A single phenylalanine, set among leucines and isoleucines on a group of beta strands, marks the site we are looking at, and loops rich in serine run alongside it. The target is a stretch of human spectrin beta chain, non-erythrocytic 5 (SPTBN5), and the binder is a nanobody.

Here is the target: TPTMEGSLEFKQHLLPGGRQPSSSSWDSCRGNLQGSSLSLFLDERMAAEKVASIALLDLTGARCERLRGRHGRKHTFSLRLTSGAEILFAAPSEEQAESWWRALGSTAA

Here is the starting nanobody: EVQVVESGGGLVQPGGSLRLSCAASGFTFSNYDYAMGWYRQAPGNQHERVAIITSGGSTNYPDSVKGRFTISRDNAKNTGYLQMNSLKSEDTAVYYCATRGDYTFSGIWDYWGQGTQVTVSS

The predicted pose of the binder on its target:
Amino acid sequence: TPTMEGSLEFKQHLLPGGRQPSSSSWDSCRGNLQGSSLSLFLDERMAAEKVASIALLDLTGARCERLRGRHGRKHTFSLRLTSGAEILFAAPSEEQAESWWRALGSTAA
Amino acid sequence: EVQVVESGGGLVQPGGSLRLSCAASGFTFSNYDYAMGWYRQAPGNQHERVAIITSGGSTNYPDSVKGRFTISRDNAKNTGYLQMNSLKSEDTAVYYCATRGDYTFSGIWDYWGQGTQVTVSS
Repeated sequence: TPTMEGSLEFKQHLLPGGRQPSSSSWDSCRGNLQGSSLSLFLDERMAAEKVASIALLDLTGARCERLRGRHGRKHTFSLRLTSGAEILFAAPSEEQAESWWRALGSTAA
Repeated sequence: EVQVVESGGGLVQPGGSLRLSCAASGFTFSNYDYAMGWYRQAPGNQHERVAIITSGGSTNYPDSVKGRFTISRDNAKNTGYLQMNSLKSEDTAVYYCATRGDYTFSGIWDYWGQGTQVTVSS
């Protein structure tokens, strides 16, 4: 059973090593947090079947911050991985952004 | 050294077709469970996703290109493709390829190419 799952938008802000991506935009996904891993799937069907994720992110040592609507979205938080990569997320509501932030913060450490 | 290089851009008339290629070196697609994506940016516009293909072969497109663009990949050739049909002037942009690398580079997109220009003009 996942610790948390739900719809998110994501935007890759920094690549591993802190490098700037050549292109960056907001995309939709369904997130699934289980253990110290966050899986991102293209849609709800793929998430339910746990097949063909677009990313599997290791949260060990990661840092999660609330961004209060920066980067063109309202209910946002960031996830900085130990690799130096930084992904921005937007949830459908402030309540969901808070829930994600708390769940990711308790997993990261 | 990992490199990702786009090719296949050019000038084409509206209604035409182009096939972009994304050649990867320094790693092998079949050795990693990862996704590939194509993005574009027109002058004065924000960057836009135009296609994603997952490791399992599932694809995703925004409405602006759905039915006209097809992403694919050939793991044996370490190359991804974007087939663009029924091109419109609105498709004029620099097109970028992005890939994940191995698990230890745990971002969403680990490697990006330098871009290839597509111009759709009469």

Every structure and outcome here is a model's prediction, untested by experiment. Residues are numbered sequentially along each chain, without an antibody scheme.

At the outset, the binder's CDR3 reaches that phenylalanine, Phe10, CDR2 lies against target Leu42, Met46 and Ala52, and the framework meets the loop around target Ser22. We compare each variant with the baseline, the best design so far.

We begin with G101V and W109L in CDR3. Gly101 has no steady target contact, while the backbone of Trp109 hydrogen-bonds to target Gln12. The variant scores below the starting design, which stays. It cannot be placed reliably on the target, so we have no contacts to explain why.

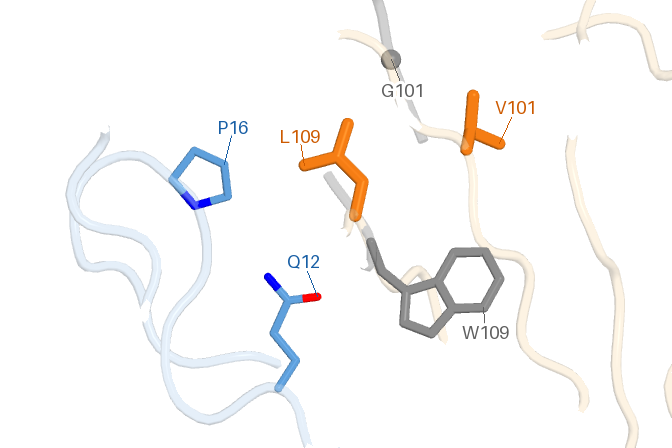
W109L and G101V near target Gln12 and Pro16, with old side chains gray, new ones orange and target residues blue. Throughout, dashed lines are the polar contacts of just the one model drawn; the discussion ignores those that don't recur across predictions.

Now pair G101V with D102G. Neither original CDR3 residue holds a contact with the target. This scores far above the baseline and takes its place. The new residues make no steady contact either, but binder Asn60 and Arg100 gain hydrogen bonds to target Asp43 and the Ile54 backbone, respectively, while binder Tyr39 loses its bond to Asp27. The effect may be indirect, through the shape of the loop.

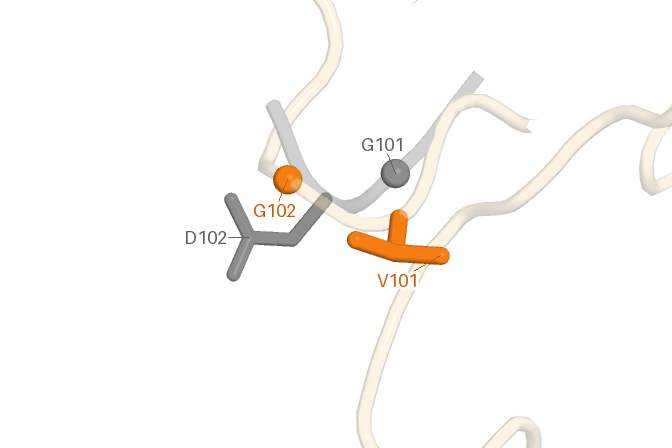
G101V and D102G, with no target residue close enough to draw.

From there, G102D restores the aspartate, and I108M replaces a CDR3 isoleucine nestled against target Phe10, Gln12 and Ile87. The pair scores far below the baseline, with no dependable pose. That patch may prefer a branched side chain, but the aspartate could also be responsible.

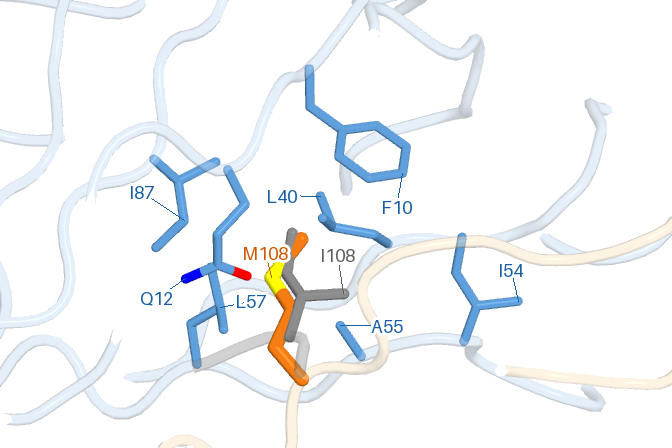
I108M among target Phe10, Gln12, Leu40 and Ile87.

Next, G102D comes with S106P. Gly102 has no steady partner, and the backbone of CDR3 Ser106 hydrogen-bonds to target Ser83. This variant scores far below the baseline, and its placement is uncertain. Proline restricts the backbone and lacks an amide hydrogen, which might disturb the loop.

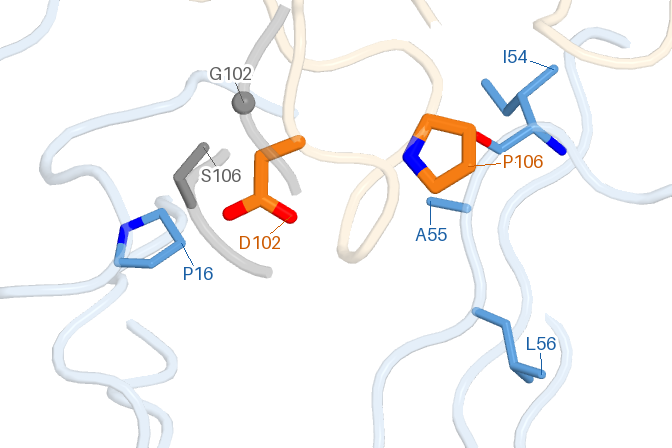
S106P and G102D near target Pro16, Ile54, Ala55 and Leu56, with the old binder laid onto the new pose.

We move to CDR2 for T54S and S58E, again with G102D. Binder Thr54 rests on target Ala52, and Ser58 grazes Met46 and Ala52. The result scores far below the baseline. Without a trustworthy pose, we cannot tell whether the lost methyl group or either added charge matters.

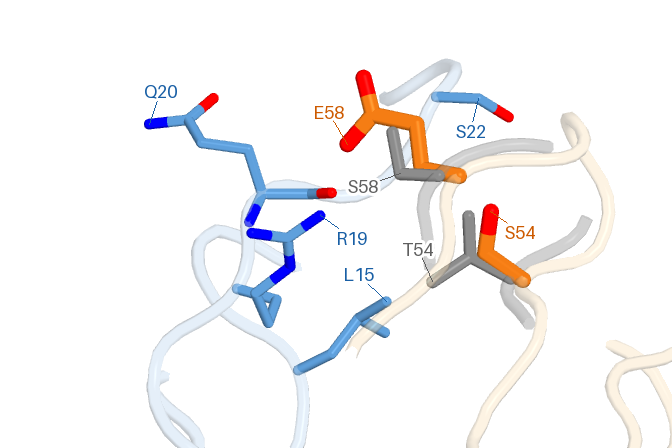
T54S and S58E with target Leu15, Arg19, Gln20 and Ser22, the old binder overlaid on the new pose.

What about G102D with G107T? In CDR3, Gly107 brushes target Gln12, Ala55, Leu57, Leu81 and Ala85. This too scores far below the baseline and finds no convincing position. Threonine branches right beside the backbone and might fit poorly, though it is not tested alone.

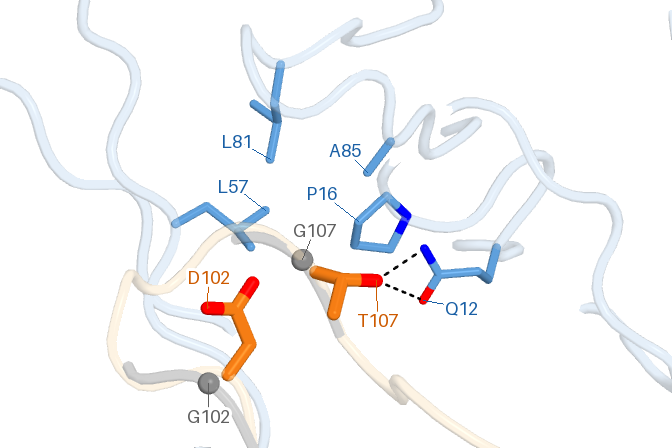
G107T and G102D near target Gln12, Leu57, Leu81 and Ala85.

Now G102D accompanies S106H, replacing the serine whose backbone bonds to target Ser83. The variant scores slightly above the baseline, and both changes go forward. His106 keeps the bond and also leans against Ser83, while Asp102 has no steady contact. So aspartate is tolerable in this setting, perhaps because the histidine ring compensates for it.

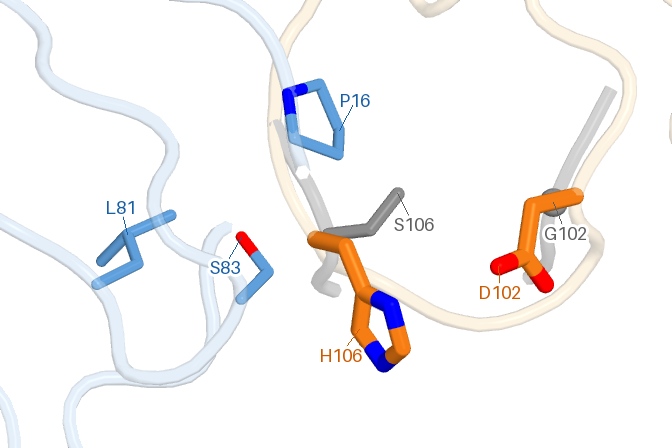
S106H and G102D near target Pro16, Leu81 and Ser83.

Take N60Y with H106S. In CDR2, Asn60 touches target Leu42 and hydrogen-bonds to Asp43, while His106 holds target Ser83. Together the changes score far below the baseline. Tyr60 lies against target Met46 instead, and Ser106 only skims its surroundings. Losing either set of contacts could account for the drop.

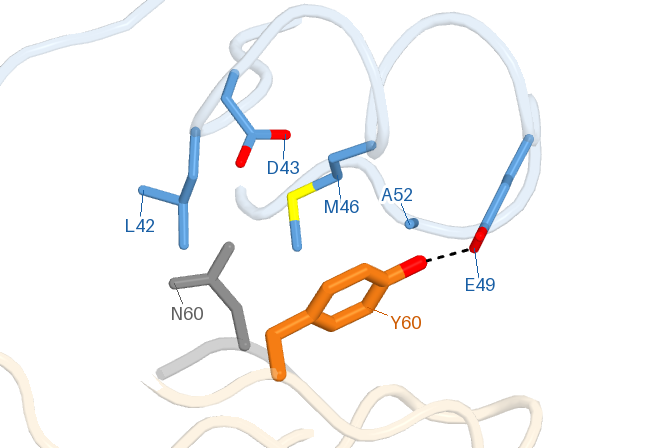
N60Y beside target Leu42, Asp43 and Met46.

H106S returns with W109R. Besides the histidine on target Ser83, this removes a tryptophan that lies on target Ile54 and bonds through its backbone to Gln12. It scores far below the baseline, with no reliable pose. Arginine may be a poor substitute on that nonpolar surface. Notice, though, that every variant combining binder Val101, Asp102 and Ser106 has fallen short, so that background may share the blame.

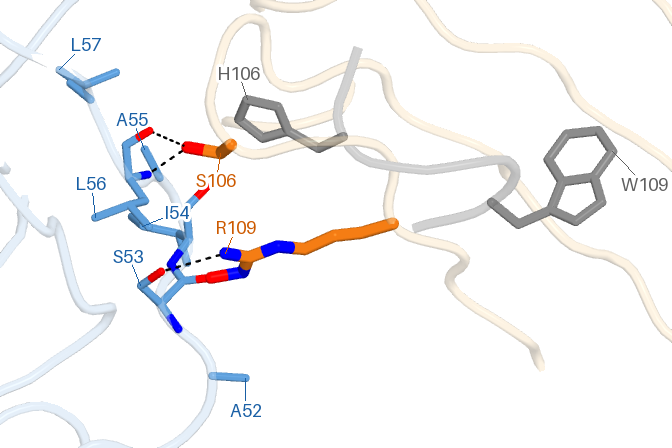
W109R and H106S along target Ala52 to Leu57, with the old binder superimposed on the new pose.

Next come T54F, S58M and F105M. Binder Thr54 sits on target Ala52, Ser58 just reaches Val51 and Ala52, and Phe105 in CDR3 rests on Leu56. The trio scores above the baseline and is carried forward. Phe54 now spans target Ala52 and Ile54, Met58 covers Met46, Val51 and Ala52, and Met105 stays on Leu56, although binder Asn60 loses its bond to Asp43. Fuller nonpolar coverage by CDR2 is a plausible reason, but no single change can take the credit.

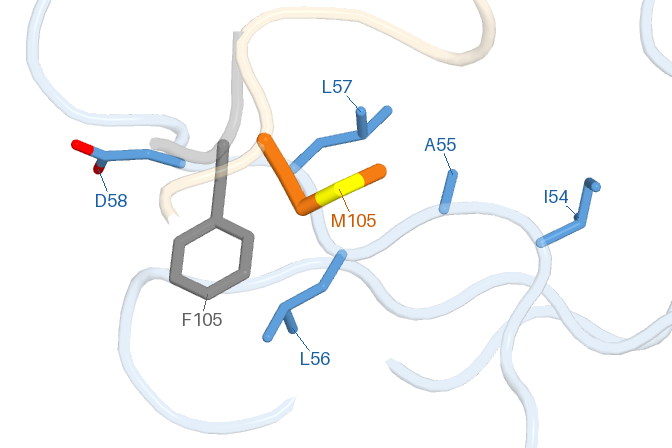
F105M beside the target strand from Ile54 to Asp58.

M58Y alone replaces the methionine lying across target Met46, Val51 and Ala52. It scores about level with the baseline, so methionine stays. Tyr58 retains Val51 and Ala52, while binder Phe54 picks up Met46 and Ser53. The two CDR2 residues seem able to share this surface in different ways.

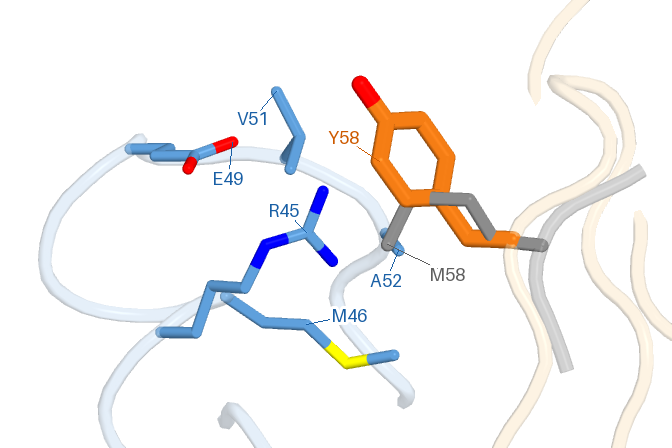
M58Y near target Arg45, Met46, Val51 and Ala52.

We see M58Y again, with T28S in CDR1. Met58 covers that same patch, and Thr28 has no lasting target contact. The variant scores much the same as the baseline and is not kept. Tyr58 again meets target Val51 and Ala52, and Ser28 finds no steady partner, which probably explains why it matters little.

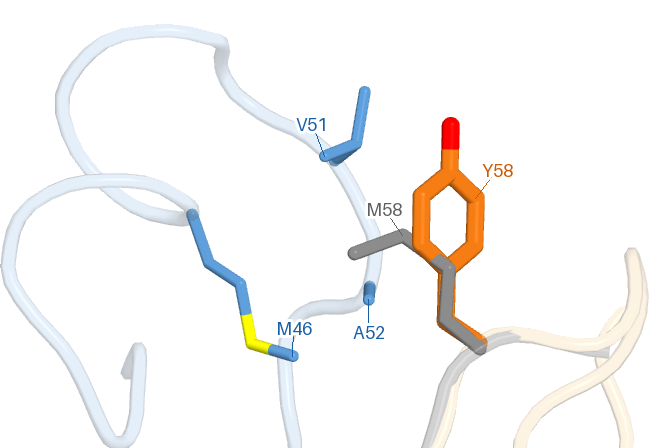
M58Y with target Met46, Val51 and Ala52.

Now M58Y joins Y34M and H106R. Tyr34 in CDR1 has no steady contact, Met58 lies on its nonpolar patch, and His106 engages target Ser83. Scoring roughly even, this variant leaves the baseline in place. Met34 makes no lasting contact, Tyr58 behaves as before, and Arg106 preserves both interactions with Ser83 while reaching target Pro16. A long polar side chain can apparently stand in for histidine.

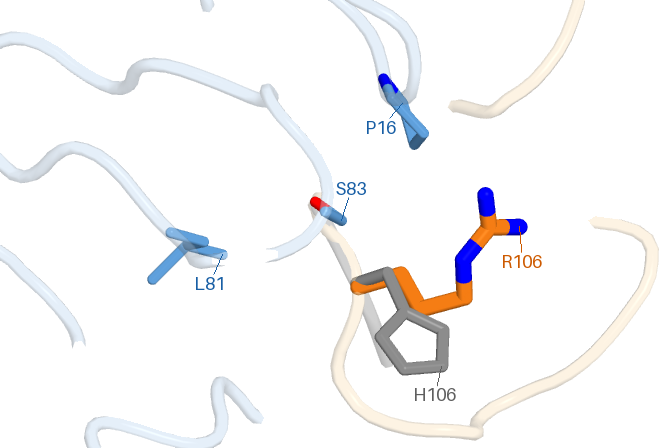
H106R near target Pro16, Leu81 and Ser83.

Consider G107E, at the CDR3 glycine that lightly touches target Gln12, Ala55, Leu57, Leu81, Ala85 and Ile87. This single change scores above the baseline and is kept. Glu107 presses against target Leu57 and Leu81 and hydrogen-bonds to Ser83, while binder His106 trades its bond to Ser83 for bonds to Ser53. Glutamate likely suits this spot because its methylene groups can cover the leucines while its carboxylate reaches a polar partner.

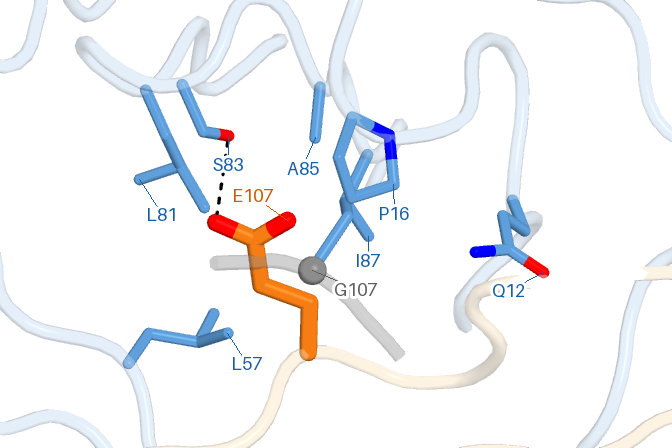
G107E among target Leu57, Leu81, Ser83 and Ile87.

That gives us the best design overall, which carries T54F, S58M, G101V, F105M, S106H and G107E and scores far above the start, with a confidently predicted interface.

Here is its sequence: EVQVVESGGGLVQPGGSLRLSCAASGFTFSNYDYAMGWYRQAPGNQHERVAIIFSGGMTNYPDSVKGRFTISRDNAKNTGYLQMNSLKSEDTAVYYCATRVDYTMHEIWDYWGQGTQVTVSS

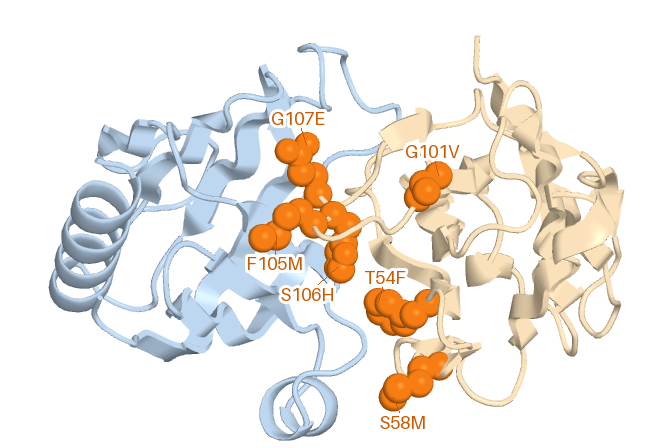
The whole final complex, with the target pale blue, the binder pale orange and side chains that differ from the start as orange spheres.

So what does this target want? The predictions favor a CDR3 that covers its nonpolar strands, with binder Met105 on Leu56, Ile108 on Phe10 and Ile87, and Trp109 on Ile54. Glutamate at binder position 107 is the one gain shown by a single change. Position 106 takes histidine, or arginine when 107 is glycine. In CDR2, the predictions favor bulky, largely nonpolar side chains around target Ala52: phenylalanine at 54, with methionine or tyrosine at 58.

The framework contributes too, with binder Arg49 forming a salt bridge to target Asp27 and Trp112 lying on the loop around Ser22, though neither is varied.

The predictions argue against combining binder Val101 and Asp102 with Ser106. They also suggest caution with proline at 106, threonine at 107, tyrosine at 60, serine at 54 alongside glutamate at 58, and replacing Ile108 or Trp109. Each of those appears only with other changes, so the warning applies most firmly to the combinations.